# Shaping a nanobody against a YlbF family regulator

A glutamine, able both to donate and to accept hydrogen bonds, sits in a helical site rich in phenylalanine, leucine and methionine. This site belongs to the target, a YlbF family regulator from Tepidibacter.

Target sequence: MNNKTKELVEFICDTDEFMNLKNAKRNIDKNKNLKKQVDDFKKRQLKMQKSKLSKEQLNSEMMRLNNDFKALHEIPQVTEFFQSTKEFNNMMFNLFKEINILLDSKLNSKK

Starting nanobody: QVQLVESGGGLVQAGGSLRLSCGASGTPFRPKRMGWYRQASGKQRELVASITSDGTTNYADSVKGRFTISRDNAKNTVYLQMNSLKPEDTAVYYCKAVILVLGWLLDYWGQGTQVTVSS

Folding the sequences together gives this model.
Amino acid sequence: MNNKTKELVEFICDTDEFMNLKNAKRNIDKNKNLKKQVDDFKKRQLKMQKSKLSKEQLNSEMMRLNNDFKALHEIPQVTEFFQSTKEFNNMMFNLFKEINILLDSKLNSKK
Amino acid sequence: QVQLVESGGGLVQAGGSLRLSCGASGTPFRPKRMGWYRQASGKQRELVASITSDGTTNYADSVKGRFTISRDNAKNTVYLQMNSLKPEDTAVYYCKAVILVLGWLLDYWGQGTQVTVSS
Repeated sequence: MNNKTKELVEFICDTDEFMNLKNAKRNIDKNKNLKKQVDDFKKRQLKMQKSKLSKEQLNSEMMRLNNDFKALHEIPQVTEFFQSTKEFNNMMFNLFKEINILLDSKLNSKK
Repeated sequence: QVQLVESGGGLVQAGGSLRLSCGASGTPFRPKRMGWYRQASGKQRELVASITSDGTTNYADSVKGRFTISRDNAKNTVYLQMNSLKPEDTAVYYCKAVILVLGWLLDYWGQGTQVTVSS
């Protein structure tokens, strides 16, 4: 099972969608300031998710985060990264769909 | 691909009610958060209500007590019950879903549904 999972991950890593995602991430990481902004945004999302803020404090932080996130998405490298991530998610959905089709076929197999 | 399909908008008299629904398709993943935003003509899009997968809700002050957000996790569907509607609630209402992919939160938006409240 562990070896088969590793083979599947290697297949996913060879897709154009994963390669594009990886390249987009590298383009962010080449710019120290941009990398820091993206990493800080991710940390803020995680902190907000785990915090014990009141509903009013959480609403205010969500609005502020949305404003900061909006500005961050105007940066071309960040736009490309999140678009590539969405395209990767679409490929993963198609992979899960194909897996379900094959499993359904096996479930209905007379062998 | 992830698609969000809104329904339930329309024209209604002030004081009336509408129920919006939005289903997320094209993902095997349950969205971490779903919500409704609205954009009145000439204004910026604003949060109306959001709900997490565990049921934690959040509302804009302008709609508290009148609007109720709810969620069916099995269907990846979010609902907005809008009561005591006012002309100032007139806007295009957009569904939003937030999905976690490789540790990143991705925002998906619907095309919007018009809500018009006549006086």

Every structure and outcome here is a computational prediction, untested by experiment. Each mutant is built from and compared with the reference, the best design so far. Numbering is sequential along each chain, and target residues are always labelled as such. The first reference, the starting nanobody, has no reliable placement on the target.

## R to Y at position 33, V to I at 101, W to F at 104

This mutant, with one change in CDR1 and two in CDR3, is computed to be unfavorable. It removes a positive charge, enlarges an aliphatic side chain and shrinks an aromatic one. Neither design docks convincingly, so contacts cannot explain the result.

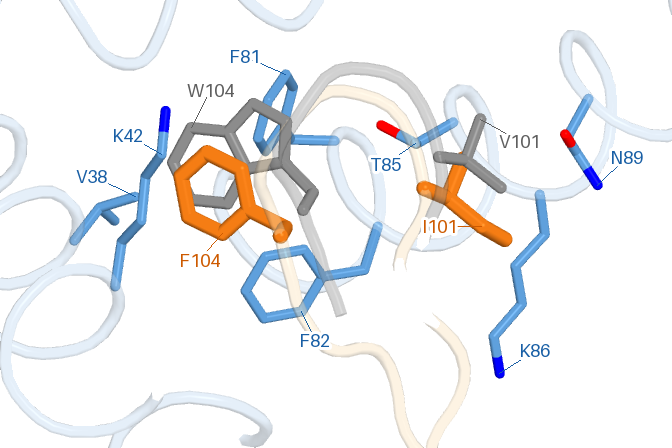
W to F at 104 and V to I at 101 (old side chains gray, new orange), with target F81, F82, T85 and N89 in blue. Throughout, dashed lines are the polar contacts of just the one model drawn; some don't hold up in repeat predictions, and the text doesn't count them.

## D to L at position 107, Y to Q at 108

Changing these CDR3 neighbors is computed to be unfavorable. An acid becomes hydrophobic and a ring becomes an amide, but the placement stays uncertain and the two effects cannot be separated.

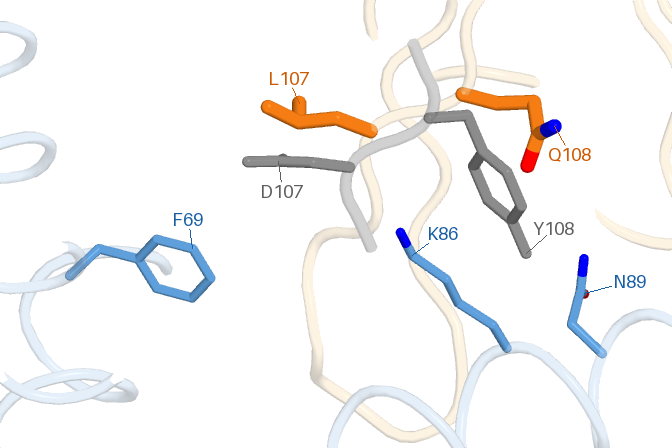
D to L at 107 and Y to Q at 108, with target F69, K86 and N89.

## W to Q at position 104

Glutamine at this CDR3 position is computed to be unfavorable. Losing tryptophan's broad nonpolar face may be the cost, though there are no dependable contacts to confirm it.

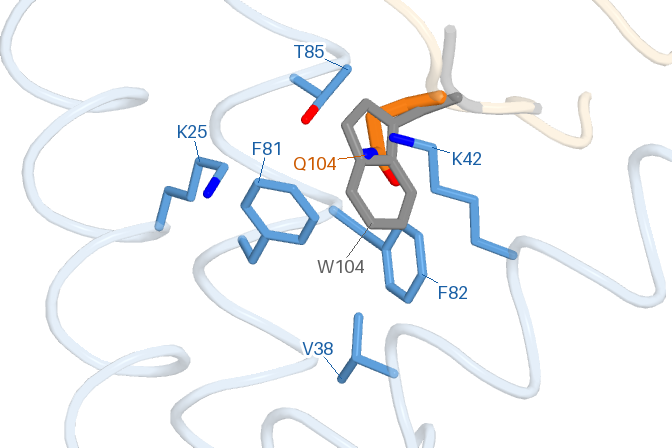
W to Q at 104, with target V38, K42, F81 and F82.

## G to Y at position 26, F to M at 29, Y to S at 108

Together, these changes are computed to be unfavorable. CDR1 loses a flexible glycine, and positions 29 and 108 lose their rings. With the complex still ill defined, the cause is unknown.

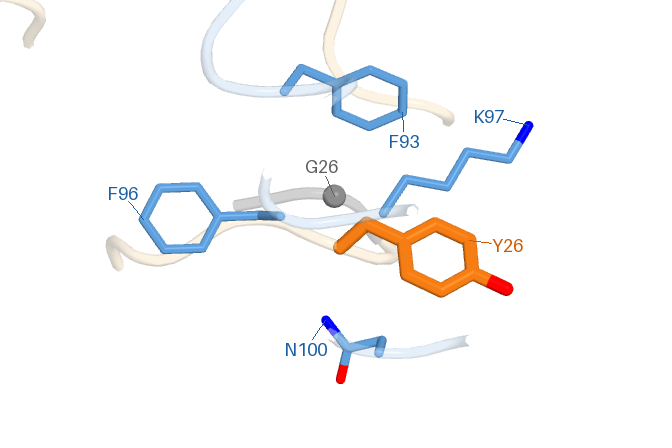
G to Y at 26, with the old binder overlaid on the new pose, and target F93, F96, K97 and N100.

## T to V at position 57, N to L at 58, L to D at 102

The computed effect of this trio is unfavorable. Two polar CDR2 residues turn nonpolar while CDR3 gains a charge, and no trustworthy interface emerges to interpret.

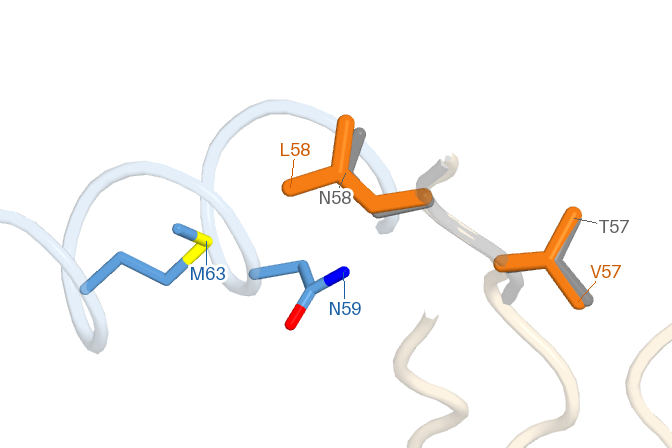
T to V at 57 and N to L at 58, with the old binder overlaid on the new pose, and target N59 and M63.

## V to I at position 101, L to I at 106, D to Y at 107

These CDR3 changes are computed to be favorable, and all three enter the reference. The nanobody now takes a definite position. I101 rests against target T85 and N89, and I106 against target F82, T85 and K86. Y107 hydrogen bonds to target Q45 and lies against target N66 and F69.

Tyrosine offers both a ring and a hydroxyl, which plausibly suits this mixed surface better than aspartate does. No change is isolated, however, so the credit belongs to the set.

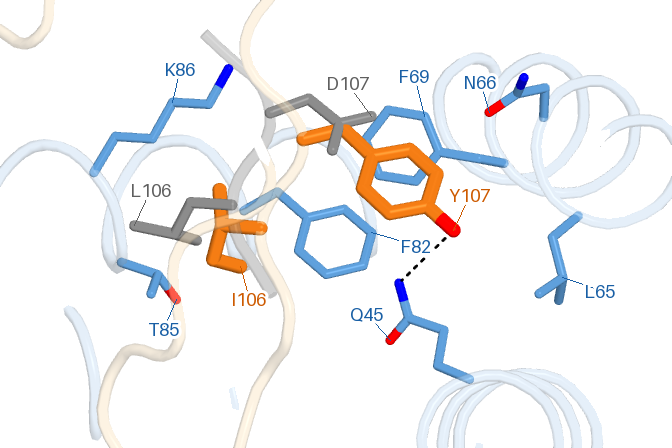
L to I at 106 and D to Y at 107, with target Q45, N66, F69, F82, T85 and K86.

## Y to K at position 108

Lysine here is computed to be unfavorable. In the reference, Y108 of CDR3 leans on target K86, whereas the mutant has no settled placement. A ring can cover the hydrocarbon stem of a lysine, while a second lysine probably repels it.

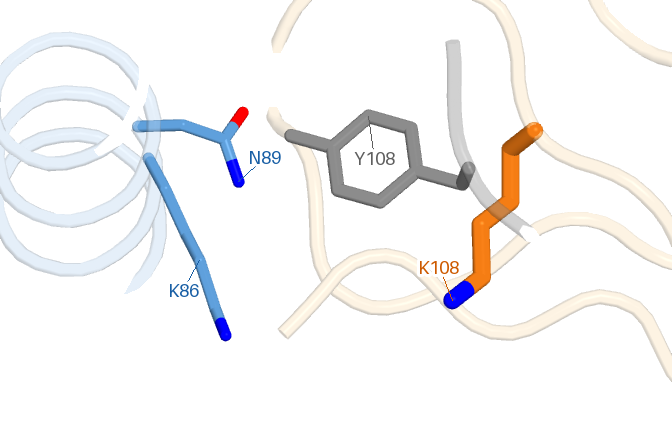
Y to K at 108, with target K86 and N89.

## N to E at position 58, I to R at 101, I to D at 106

Introducing these three charges is computed to be strongly unfavorable. In the reference, N58 of CDR2 touches target L58 and hydrogen bonds to target N59, and both isoleucines meet target T85. The defined interface disappears, perhaps because charged groups are costly to strip of water and bury.

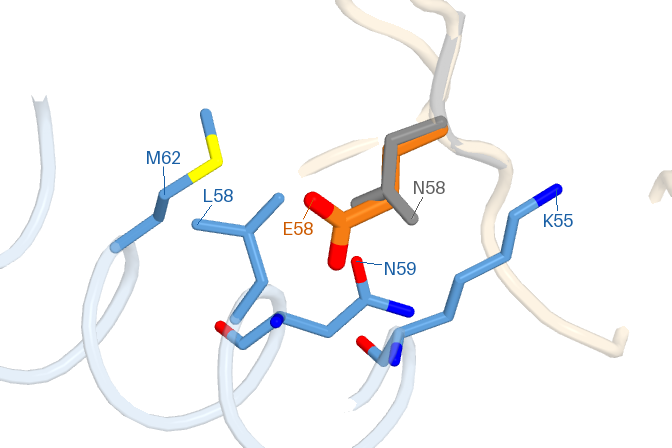
N to E at 58, overlaid on the reference pose, with target K55, L58, N59 and M62.

## L to Y at position 105

This CDR3 change is computed to be neutral and is not kept. Like leucine, tyrosine contacts target Q45 and Q49 and makes a backbone hydrogen bond to the former. It also reaches target L46.

Elsewhere, Y107 gains packing with target Q45 and W109 with target N66, while W104 exchanges target F82 for target K25. Added contacts need not improve a design.

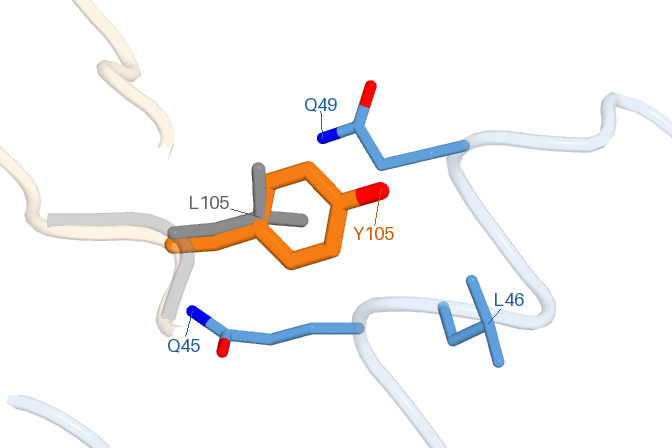
L to Y at 105, with target Q45, L46 and Q49.

## W to F at position 104, I to L at 106, Y to D at 107

This combination is computed to be highly unfavorable. It shrinks W104, which spans target V38, K42, F81 and F82, and restores the starting residues at 106 and 107, removing the tyrosine that bonds to target Q45. The placement becomes unreliable, so I101 appears insufficient to hold it in this setting.

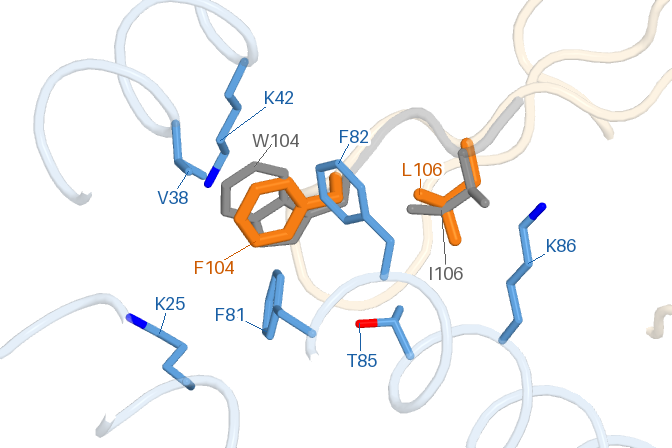
W to F at 104 and I to L at 106, with target V38, K42, F81, F82, T85 and K86.

## G to Y at position 103, L to W at 105

Two bulky rings in CDR3 are computed to be strongly unfavorable. G103 only grazes target K42 and L46, and L105 sits against target Q45 and Q49. The mutant no longer docks clearly, possibly through crowding or an altered loop shape.

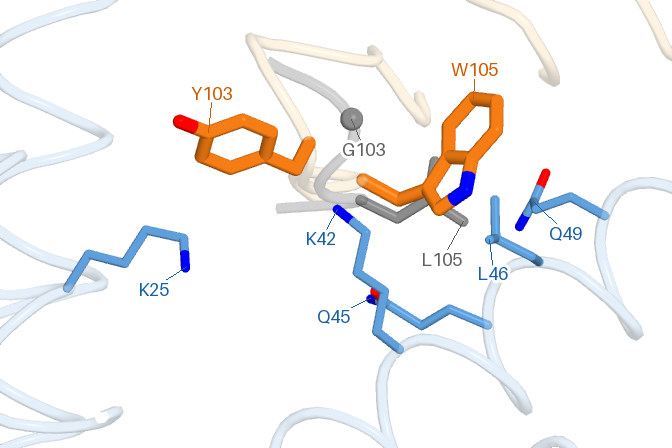
G to Y at 103 and L to W at 105, with target K42, Q45, L46 and Q49.

## T to R at position 57

Arginine at this CDR2 position is computed to make little difference, so threonine stays. Either residue merely brushes target K55, suggesting a position at the margin of the interface.

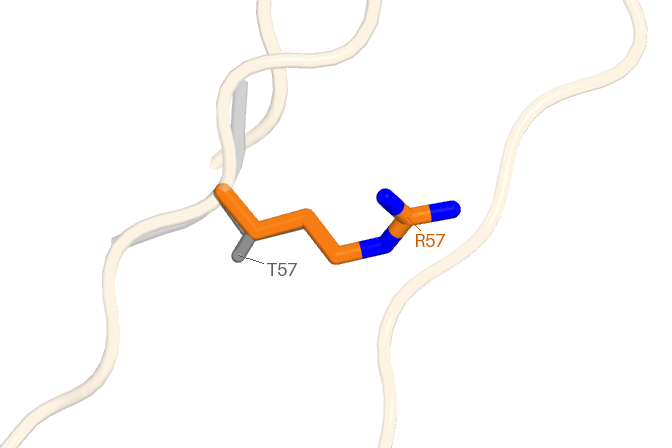
T to R at 57, with no target residue near enough to draw.

## I to Q at position 106

On its own, this change is computed to be unfavorable. Isoleucine's contacts with target F82, T85 and K86 give way to an uncertain placement. The ring, methyl group and lysine stem of that patch likely prefer a nonpolar partner to an amide.

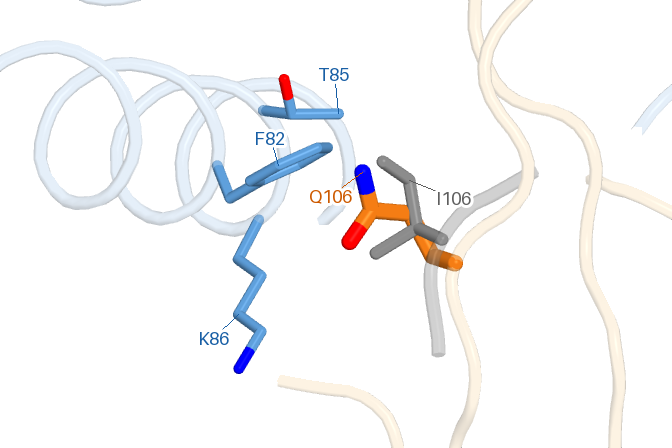
I to Q at 106, with target F82, T85 and K86.

## G to P at position 103

Proline is computed to be very unfavorable here. Glycine makes only glancing contact with the target, yet replacing it leaves the complex undefined. The loop may need glycine's small size or backbone freedom, which would also fit the earlier mutant carrying Y103.

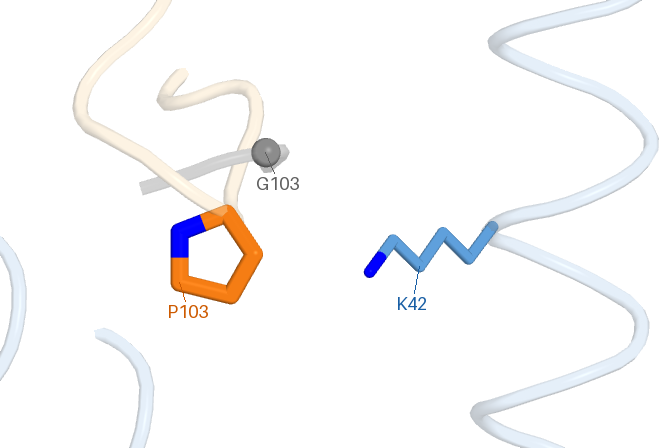
G to P at 103, overlaid on the reference pose, with target K42.

## V to D at position 98

An acid near the start of CDR3 is computed to be favorable and joins the reference. Valine has no persistent target contact, and aspartate only just reaches target Q49. A polar group may suit that amide, but so light a contact does not fully explain the gain.

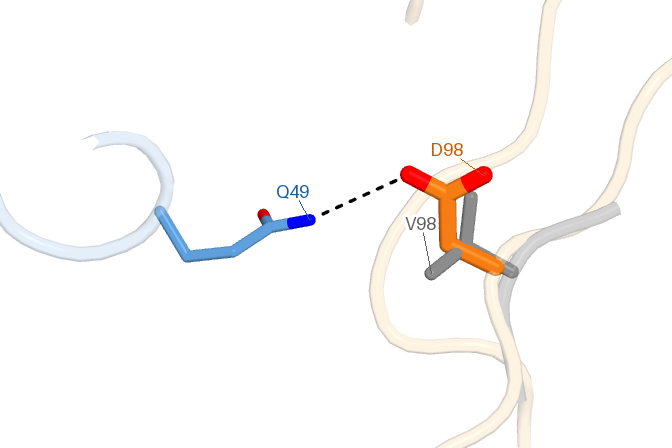
V to D at 98, with target Q49.

## L to V at position 100, I to K at 101, Y to E at 107

The computed result for these CDR3 changes is strongly unfavorable. L100 has no lasting target contact, but I101 meets target T85 and N89, and Y107 now lies across target L65, N66 and F69 while bonding to target Q45. Charges at those two packing positions could explain why the defined placement is lost, although a contribution from V100 cannot be excluded.

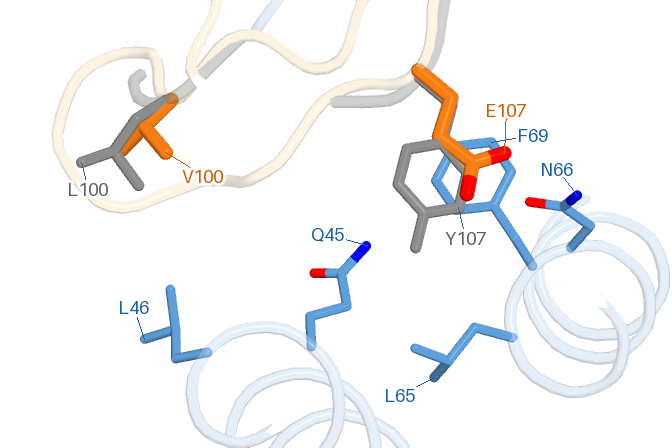
L to V at 100 and Y to E at 107, overlaid on the reference pose, with target Q45, L46, L65, N66 and F69.

## F to Y at position 29, L to Y at 105

This pair is computed to be strongly favorable, and both changes are kept. Y29 in CDR1 preserves phenylalanine's contact with target N89, and Y105 again adds target L46 to leucine's contacts. G26 gains a backbone hydrogen bond to target N89, and P28 gains contact with target M92, suggesting that CDR1 settles more closely.

Y105 alone is neutral in the earlier reference, so the gain may come from Y29, from the pair, or from cooperation with D98.

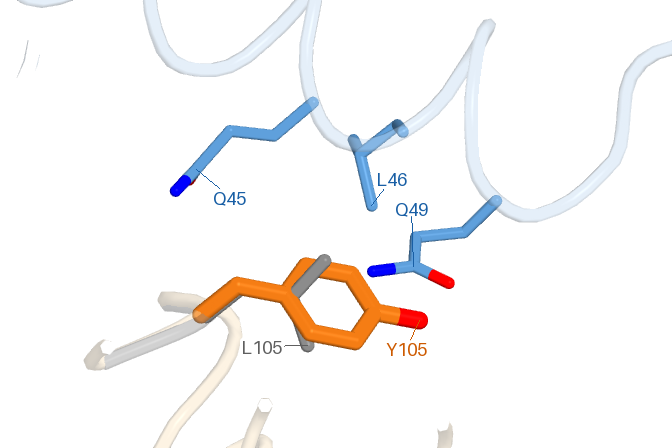
L to Y at 105, with target Q45, L46 and Q49.

## What the target asks of a binder

The last mutant is the best design, computed to be far more favorable than the start. It carries Y29, D98, I101, Y105, I106 and Y107.

Final sequence: QVQLVESGGGLVQAGGSLRLSCGASGTPYRPKRMGWYRQASGKQRELVASITSDGTTNYADSVKGRFTISRDNAKNTVYLQMNSLKPEDTAVYYCKADILILGWYIYYWGQGTQVTVSS

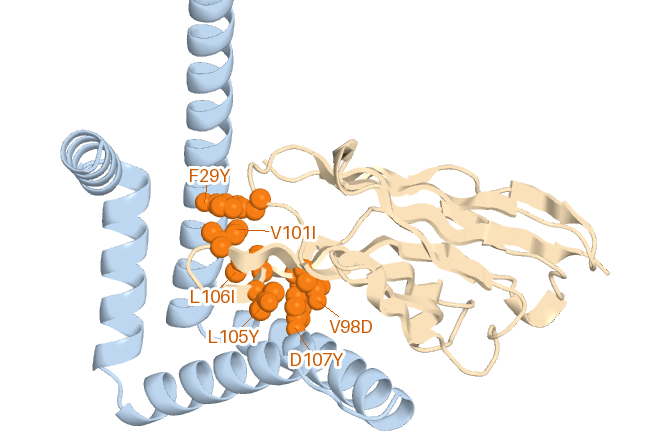
The final complex, with the target pale blue, the binder pale orange and side chains that differ from the start as orange spheres.

The predictions favor a CDR3 rich in nonpolar and aromatic side chains. Isoleucines at 101 and 106 meet the helix around target T85, W104 covers target F81 and F82, and Y108 rests on target K86. Target Q45 is hydrogen bonded by both Y107 and the backbone of position 105, where leucine or tyrosine fits.

Polar partners complete the modelled interface. R33 and D98 bond to target Q49, N58 to target N59, and Y37 and K96 to target N66. CDR1, carrying Y29, engages target N89 and sets P28 against target M92, F93 and F96.

The predictions favor keeping glycine at 103 and avoiding glutamine at 104 or 106 and lysine at 108. They also disfavor combinations that put charges at the packing positions 101, 106 and 107, while favoring aspartate at 98, beside a polar partner.